# A minibinder against a charged surface of an HxlR family regulator

A surface rich in lysine and arginine poses a difficult chemical problem. Its side chains are flexible and well solvated, so a binder must repay the cost of ordering them and displacing their water. The site considered here, on an HxlR family transcriptional regulator from Ilumatobacter fluminis, mixes such residues with hydroxyl groups and some nonpolar surface, spread over helices, strands and loops. All structures and binding effects described here are predicted by computation, and none has been measured.

Target sequence: MKLTELGEQRCPMAQALGEIGDAWSLLILREAFYGRRRFSEFVEHTEAQKTVVSARLKQLVGAGILERERYSEAPTRHHYVLTEKGRDLAGVMVMLTEWGRRWVDRDEPEVTLVHAPCEHDLRPQLQCAECGDRVADGSITARFSRHQTGSPG

Starting binder sequence: GMSKEEREERIKKLYQEFVEEVERIFGDRNSELFDKALEELRELAIEALKDPDYDLDDLEGDFEFLKSEFADKLEKLNQ

Computed backbone of the complex, before any changes:
């Protein structure tokens, strides 16, 4: 299935993948969260080819996740900065990184996320804003719309 | 590393490569938009010639974004 077809689905997960469901897009976003802003930095730190980085930056700008910002005392240079929409992906990136550390990473991880206020290695948890409880394994159910096409809920 | 002369040659080569790409994209279409694209490429090249701190990979990224932006504008006018 093509990424463009995912954005046409009514499922929020599929719609999100239509915008960020490419490995290079996610690695560029990782670098943006680390504070990278310049095209050359994204090329260096993702090790992707320049044409790949250029295409993905354009896609992320078009989706409103990054914006292109003029920067420098010389007025024609540009940076790529996270928008409010882009910054809202922080929790997604943190949880993906934690899953990768736990299940995929080798013995000596290259990066460790730290919770700056407490200075410990970050141990992220999901919490329900309505009741304050930790979201436990097996505590999530789904409710489907009665207007779904193609499949019963 | 790179001498002033080597840097200027690299900038001019990059600029020429992107001018050729924009010419290929536009062909005979929409001379006003084409002229604007070329002027913006020229302005970036001049800035890089003036400012030795303008990273040439960043210049290439700026050229690529500009080229793609004008290609998209041309495509929309044909719809």
């Amino acid at each position: 299935m093509k990424l463009t077809e995912l954005g046409e689905q009514r499922c929020p997960m599929a719609q999100a993948l239509g915008e960020i469901g490419d490995a290079w897009s996610l690695l560029i976003l990782r670098e943006a969260f680390y504070g990278r802003r310049r095209f050359s930095e994204f090329v260096e730190h993702t090790e992707a080819q320049k044409t790949v980085v250029s295409a993905r930056l354009k896609q992320l700008v078009g989706a409103g996740i990054l914006e292109r910002e003029r920067y420098s005392e010389a007025p024609t240079r540009h940076h790529y900065v996270l928008t409010e929409k882009g910054r809202d992906l922080a929790g997604v990136m943190v949880m993906l990184t934690e899953w990768g550390r736990r299940w995929v990473d080798r013995d000596e991880p290259e990066v460790t996320l730290v919770h700056a206020p407490c200075e410990h290695d970050l141990r992220p948890q999901l919490q329900c804003a309505e009741c304050g409880d930790r979201v436990a394994d097996g505590s999530i159910t789904a409710r489907f719309s009665r207007h779904q096409t193609g499949s019963p809920g | 590393g790179m001498s002033k002369e080597e840097r200027e040659e690299r900038i001019k080569k990059l600029y020429q490569e992107f001018v050729e790409e924009v010419e290929r994209i536009f062909g005979d279409r929409n001379s006003e938009l084409f002229d604007k694209a070329l002027e913006e490429l020229r302005e970036l090249a001049i800035e890089a010639l003036k400012d030795p701190d303008y990273d040439l990979d960043d210049l290439e990224g700026d050229f690529e974004f500009l080229k793609s932006e004008f290609a998209d504008k041309l495509e929309k006018l044909n719809q």

The 79-residue minibinder meets the target mainly through helix 3, with further contacts from helix 2 and the loop between them. Each mutant is made from, and compared with, the parent sequence, meaning the best design up to that point. Target residues are labelled as such, and all others belong to the binder.

## Helix 3 and the loop before it

Asp28Glu with Asp62Glu is predicted to improve binding. Loop residue 28 makes no steady target contact in either form. In helix 3, Glu62 keeps the aspartate's salt bridge to target Arg68 and now also rests against target His78, hydrogen bonding to its backbone and side chain. Glu47 and Tyr54 gain hydrogen bonds to target Thr76, while Phe65 loses contact with target Val61 and Tyr80. The extra reach of Glu62 is a plausible cause, although it is not tested alone. Both mutations enter the parent sequence.

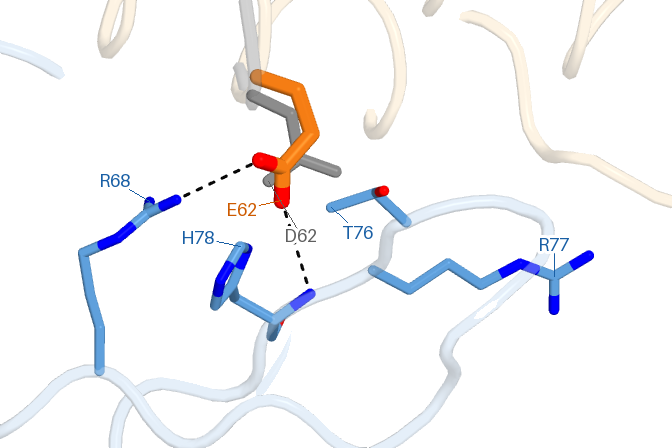
Asp62Glu is shown with the old side chain in gray, the new one in orange, and target Arg68, Thr76, Arg77 and His78 in blue. Dashes in these pictures mark polar contacts in a single prediction; the text goes by what most predictions agree on, which may be fewer bonds.

With Asp58Pro and Glu69Leu, both in helix 3, predicted affinity falls sharply. In the parent sequence, Asp58 forms a salt bridge with target Arg38 and hydrogen bonds with target Ser40, whereas Glu69 only grazes target Lys58. The mutant cannot be placed reliably on the target. Proline removes the carboxylate and may distort the helix, but Leu69 could also contribute.

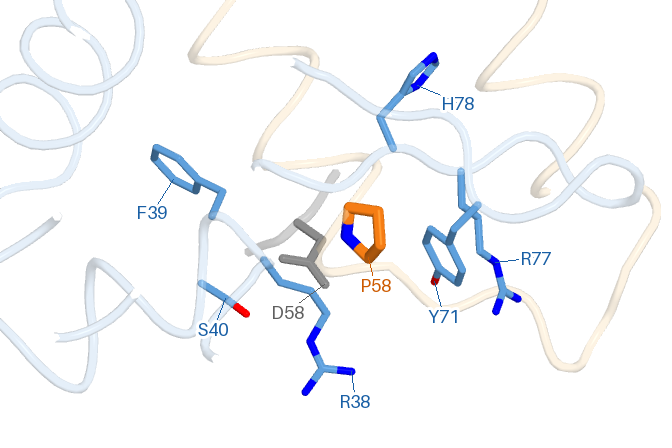
Asp58Pro is shown beside target Arg38, Phe39 and Ser40.

Tyr54Ile leaves predicted affinity about the same. The loop tyrosine lies against target Pro75 and Arg77 and hydrogen bonds to the backbone of target Thr76. Isoleucine keeps only the proline contact, which suggests that nonpolar packing can suffice here. The parent sequence retains Tyr54.

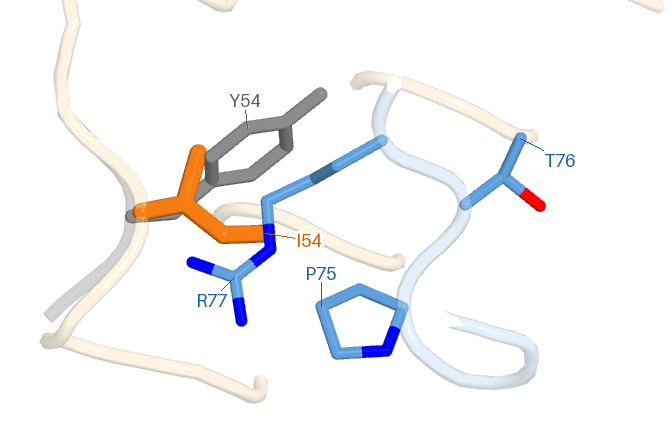
Tyr54Ile is drawn with target Pro75, Thr76 and Arg77.

The helix 3 mutant carrying Glu60Asp and Phe65Leu is much less likely to bind, by the model. Asp60 still pairs with target Lys50, and Leu65 still touches target Arg68. However, the salt bridges from Asp57 to target Lys50 and from Glu62 to target Arg68 disappear, and Glu69 takes up that arginine. The smaller side chains may unsettle the surrounding charge network, with the share of each unresolved.

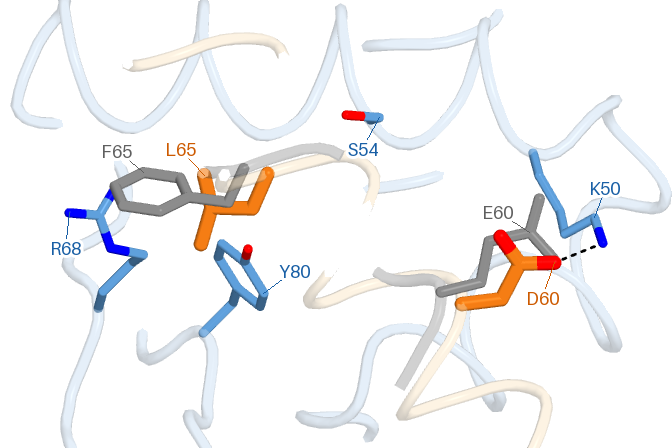
Phe65Leu and Glu60Asp appear with target Lys50, Ser54, Arg68 and Tyr80.

Combining Asp57Asn and Glu62Arg is predicted to impair binding severely, and no dependable bound arrangement emerges. In the parent sequence, Asp57 pairs with target Lys50 and Glu62 with target Arg68. The mutations neutralize one of these helix 3 charges and reverse the other, probably making the helix a poor electrostatic match for the site.

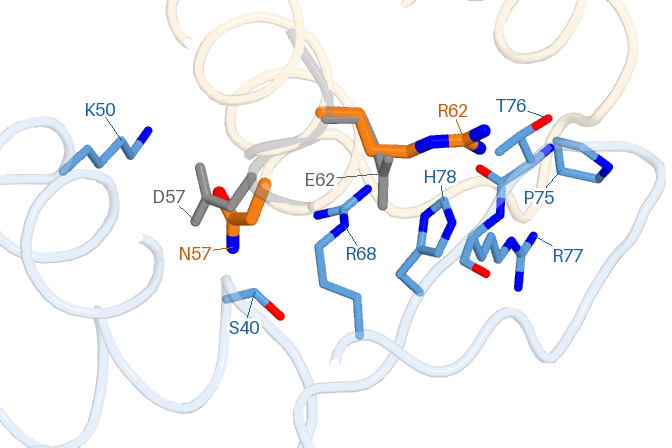
Glu62Arg and Asp57Asn are laid onto the pose of the parent sequence, near target Ser40, Lys50, Arg68 and His78.

When Tyr54His accompanies Glu64Val, predicted affinity falls. His54 stays against target Pro75 and Arg77 but loses the hydrogen bond to target Thr76. In helix 3, Val64 contacts target Ser54 as glutamate does. Because Ile54 gives up the same hydrogen bond at no evident cost, the contacts do not explain the decline. Valine's low helix propensity is one possibility.

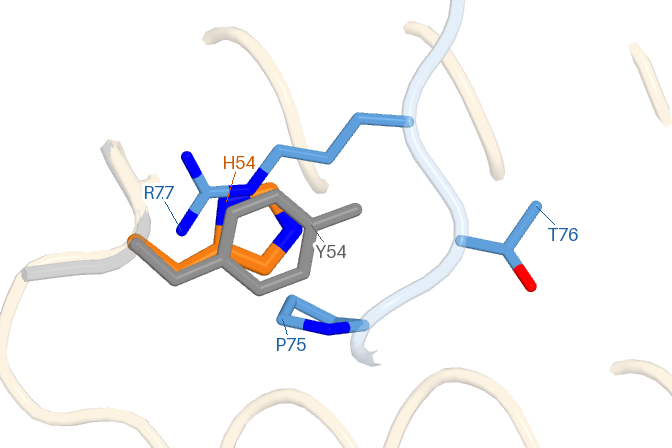
Tyr54His is shown with target Pro75, Thr76 and Arg77.

Phe65Tyr has essentially no effect on predicted binding and is not carried forward. Either ring lies against target Arg68, and the added hydroxyl finds no new partner. An aromatic face can pack well against arginine, and tyrosine appears to preserve that role.

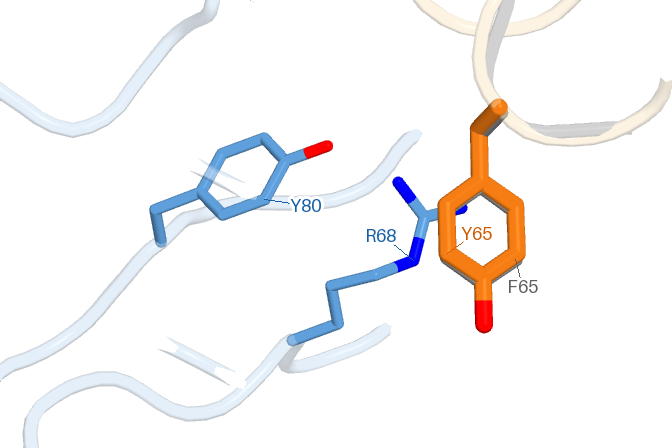
Phe65Tyr is drawn beside target Arg68 and Tyr80.

## Helix 2 and the contacts along helix 3

Glu47Lys in helix 2, together with Asp51Ser in the following loop, is predicted to impair binding. Lys47 loses the glutamate's hydrogen bonds to target Thr76 and scarcely reaches target Pro75. Ser51 keeps its own contact with that proline but cannot form the salt bridge to target Arg77. Asp53 pairs with the arginine instead, apparently without making up for the lost bonds and the more positive charge.

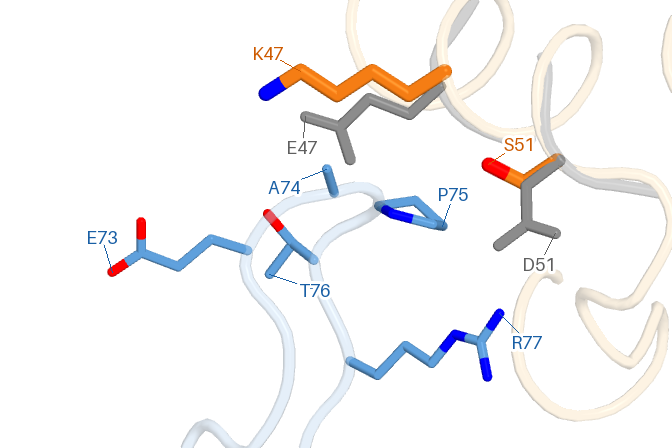
Glu47Lys and Asp51Ser appear alongside target Pro75, Thr76 and Arg77.

Glu60Lys alone makes predicted affinity fall steeply. Residue 60 still lies against target Lys50, but a salt bridge gives way to two neighboring positive charges. With no other mutation present, the exchange of attraction for repulsion is the likely explanation.

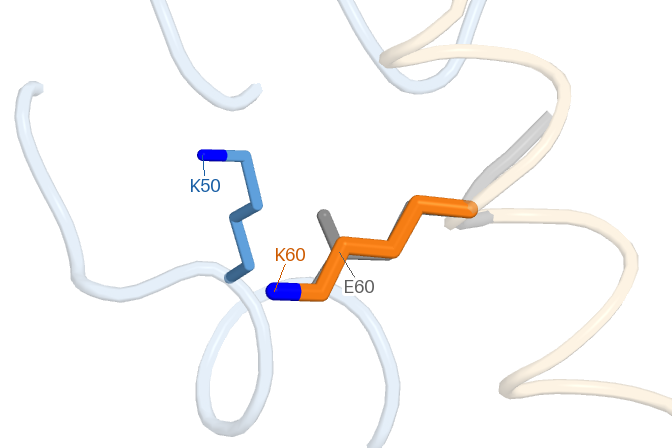
Glu60Lys is shown next to target Lys50.

With Phe65Asn, the design is far less likely to bind, by the model. Asparagine hydrogen bonds to target Tyr80 but gives up the packing against target Arg68, and Ser68 loses its backbone hydrogen bond to target Lys58. A small polar group seems a poor substitute for the broad surface of a ring.

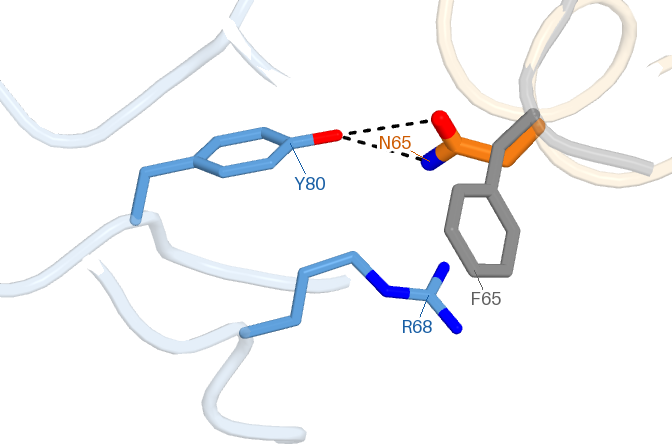
Phe65Asn is shown with target Arg68 and Tyr80.

Leu44Ile plus Ser68Asn lowers predicted affinity. Residue 44, in helix 2, loses an already marginal contact with target Thr76. In helix 3, Asn68 remains against target Lys58 but lacks the hydrogen bonds that serine makes through its backbone and side chain. The compact serine may fit this lysine better, although the two mutations are not separated.

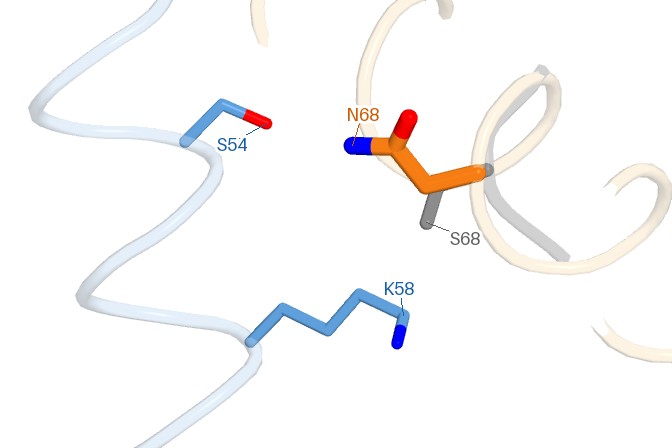
Ser68Asn is drawn with target Ser54 and Lys58.

The pair Glu47Gln and Glu62Ser is predicted to impair binding. Gln47 keeps the hydrogen bonds to target Thr76 but leaves target Pro75. Ser62 still engages the side chain of target His78, yet loses both the bond to its backbone and the salt bridge to target Arg68. Farther away, Asp72 stops pairing with target Lys58. Neutral hydrogen bonding groups apparently cannot replace both acids at once.

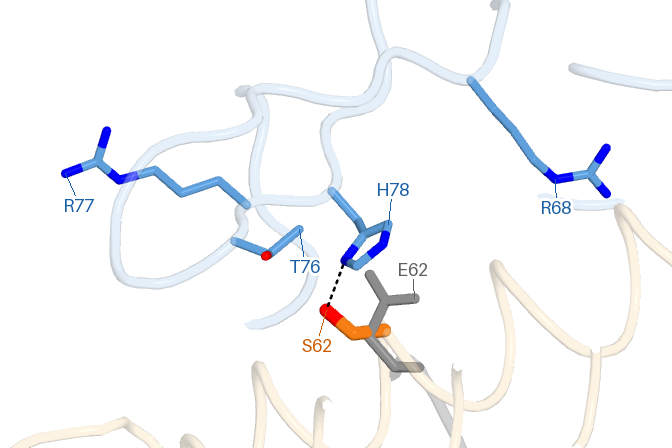
Glu62Ser appears with target Arg68, Thr76, Arg77 and His78.

For Glu64Gly with Asp72Asn, predicted affinity falls. Gly64 hardly contacts target Ser54, and Asn72 only brushes target Lys58 where aspartate forms a salt bridge. Ser68 also loses its hydrogen bonds to that lysine. A looser hold on the lysine, the flexibility that glycine brings to helix 3, or both could be responsible.

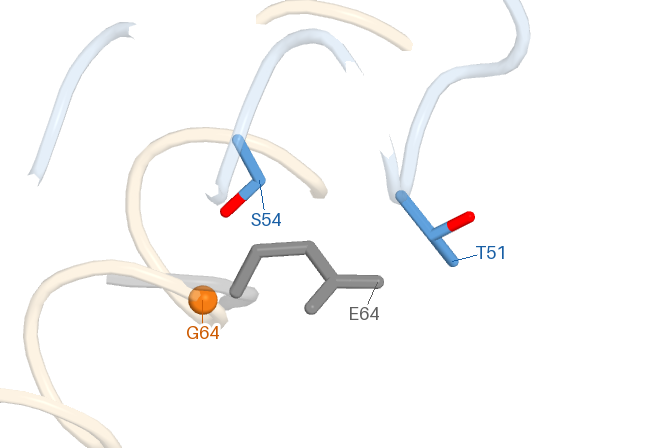
Glu64Gly is shown near target Thr51 and Ser54.

## Around target Arg38, Ser40 and Lys50

A mutant bearing Asp55Asn and Glu60Asp is less likely to bind, by the model. Loop residue 55 loses a glancing contact with target Arg38 and remains just within reach of target Ser40. Asp60 keeps the salt bridge to target Lys50 but no longer packs against it. Both mutants containing Asp60 fare worse, hinting that glutamate's length matters, although neither isolates the change.

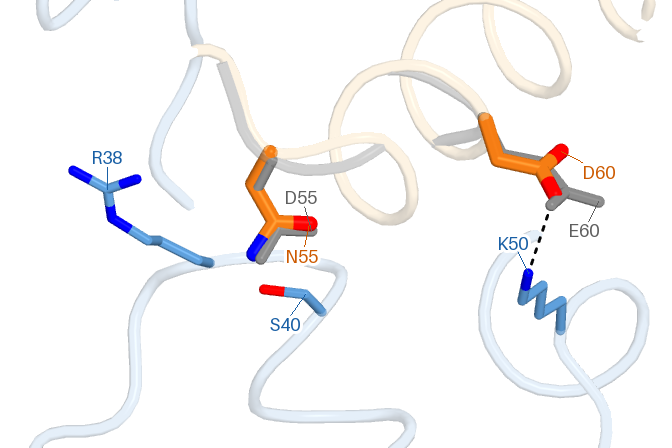
Glu60Asp and Asp55Asn are drawn with target Arg38, Ser40 and Lys50.

Asp58Asn is predicted to impair binding greatly, leaving the position of the binder uncertain. Asparagine is nearly the same size as aspartate, but it cannot form a salt bridge with target Arg38, and it swaps an acceptor for a donor where Asp58 bonds to the backbone and hydroxyl of target Ser40. As with the Pro58 mutant, the result points to a need for the carboxylate itself.

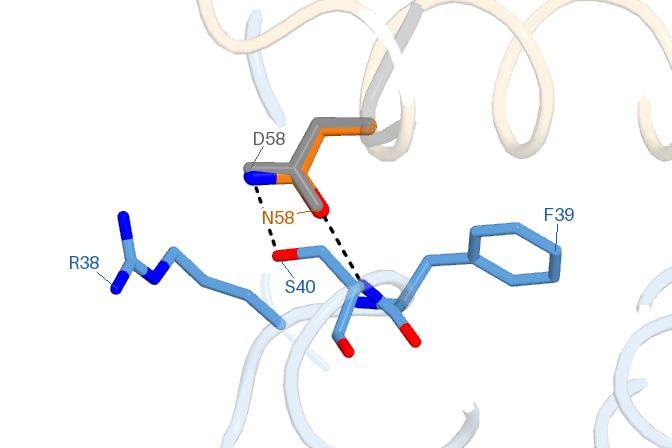
Asp58Asn is shown with target Arg38, Phe39 and Ser40.

With Asp57Arg, predicted affinity falls. Arginine preserves the contact with target Ser40 but loses both the packing and the salt bridge with target Lys50. The penalty is smaller than that of Glu60Lys, perhaps because Arg57 does not stay pressed against the like charge.

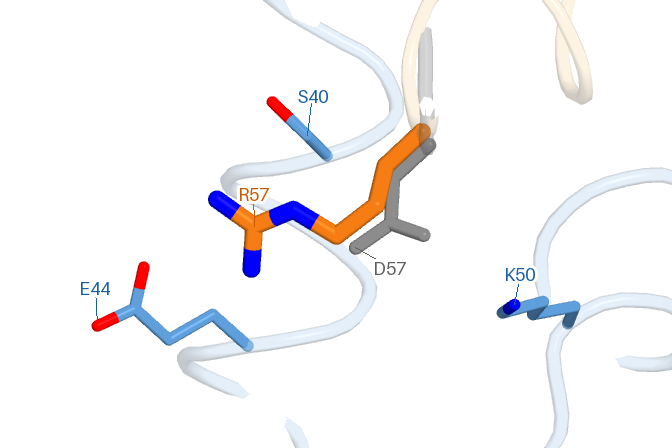
Asp57Arg appears beside target Ser40, Glu44 and Lys50.

## The middle of helix 3 and the periphery

When Leu49Met and Phe65Trp are introduced together, predicted affinity rises. Residue 49, in helix 2, has no lasting target contact before or after. Whereas Phe65 rests only on target Arg68, Trp65 spans target Lys58, Val61, Arg68 and Tyr80. The larger indole probably covers more of the nonpolar surface these residues offer, although an indirect contribution from Met49 cannot be excluded. Both mutations join the parent sequence.

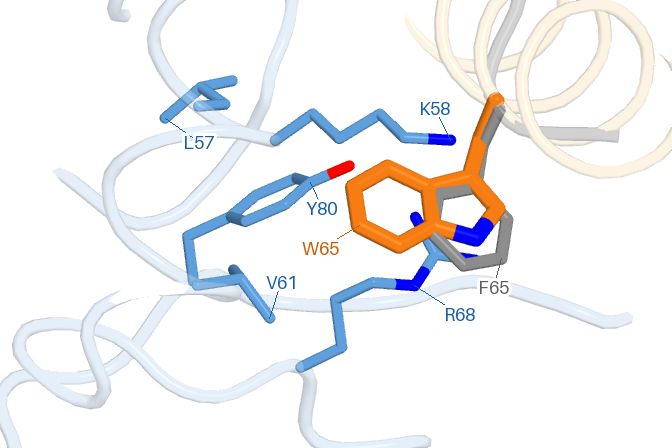
Phe65Trp is shown among target Leu57, Lys58, Val61, Arg68 and Tyr80.

Glu64Leu makes the design more likely to bind, by the model, and is carried forward. Glutamate contacts only target Ser54, while leucine also reaches target Lys50 and Thr51. The gain comes even though Glu47 loses its hydrogen bonds to target Thr76. Leucine suits a helix and seems long enough to cover the carbon atoms of these polar residues, advantages that the earlier valine and glycine lack.

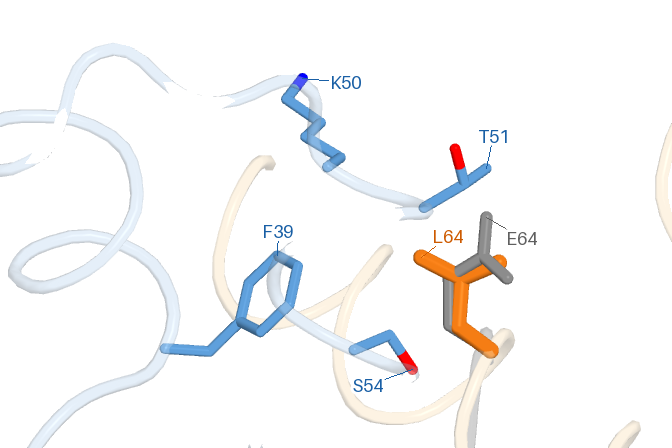
Glu64Leu is drawn with target Phe39, Lys50, Thr51 and Ser54.

Arg29Glu with Leu44Met leaves predicted affinity roughly unchanged, and the parent sequence stands. Loop residue 29 has no steady target contact with either charge. Met44 loses leucine's faint contact with target Thr76, and Tyr54 loses its hydrogen bond to the same residue. These peripheral interactions appear to contribute little.

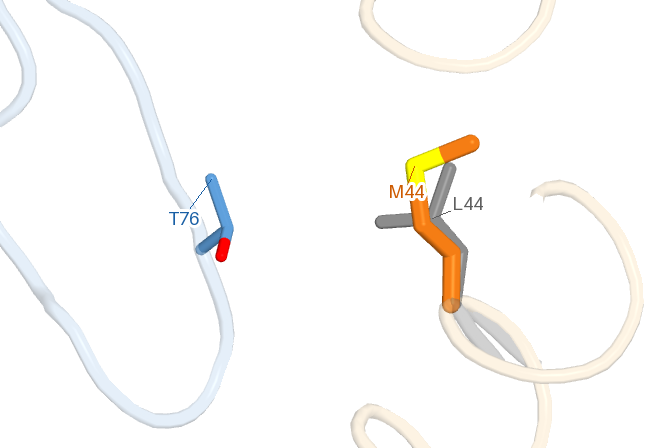
Leu44Met is shown near target Thr76.

## The interface as a whole

The best design carries Asp28Glu, Leu49Met, Asp62Glu, Glu64Leu and Phe65Trp. It is predicted to bind far better than the starting design, and its interface is modelled with confidence.

Final binder sequence: GMSKEEREERIKKLYQEFVEEVERIFGERNSELFDKALEELRELAIEAMKDPDYDLDDLEGEFLWLKSEFADKLEKLNQ

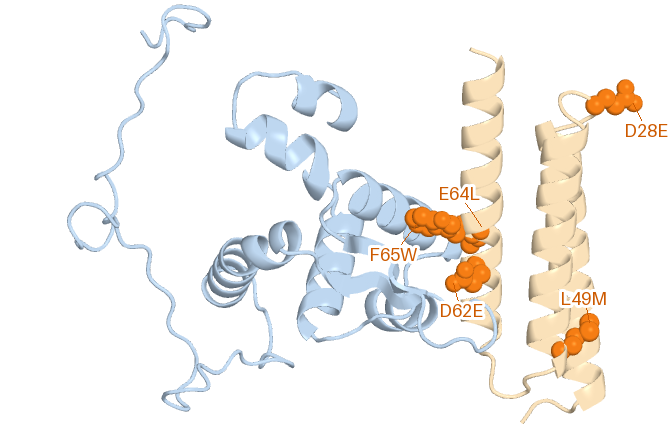
The final complex is shown with the target in pale blue, the binder in pale orange, and side chains that differ from the start as orange spheres.

The predictions favor an acidic helix 3 with carboxylates matched to the target's basic residues. Single mutations give the clearest support to Asp58, against target Arg38 and Ser40, and to Glu60 and Asp57, against target Lys50. Paired mutations suggest glutamate at 62 to reach target Arg68 and His78, and Ser68 and Asp72 to hold target Lys58. They also suggest keeping Glu47 and Asp51 beside the target loop from Pro75 to Arg77.

Among these charges, the predictions favor broad nonpolar contact: leucine at 64 and an aromatic ring at 65, where tryptophan covers the most target residues. Position 54 accepts tyrosine or isoleucine. The changes to avoid, by the model, are positive charge at 57, 60 and probably 62, loss of the carboxylate at 58, and a small polar residue at 65. With less certainty, the predictions also argue against shortening Glu60, placing leucine at 65, or using glycine or valine at 64.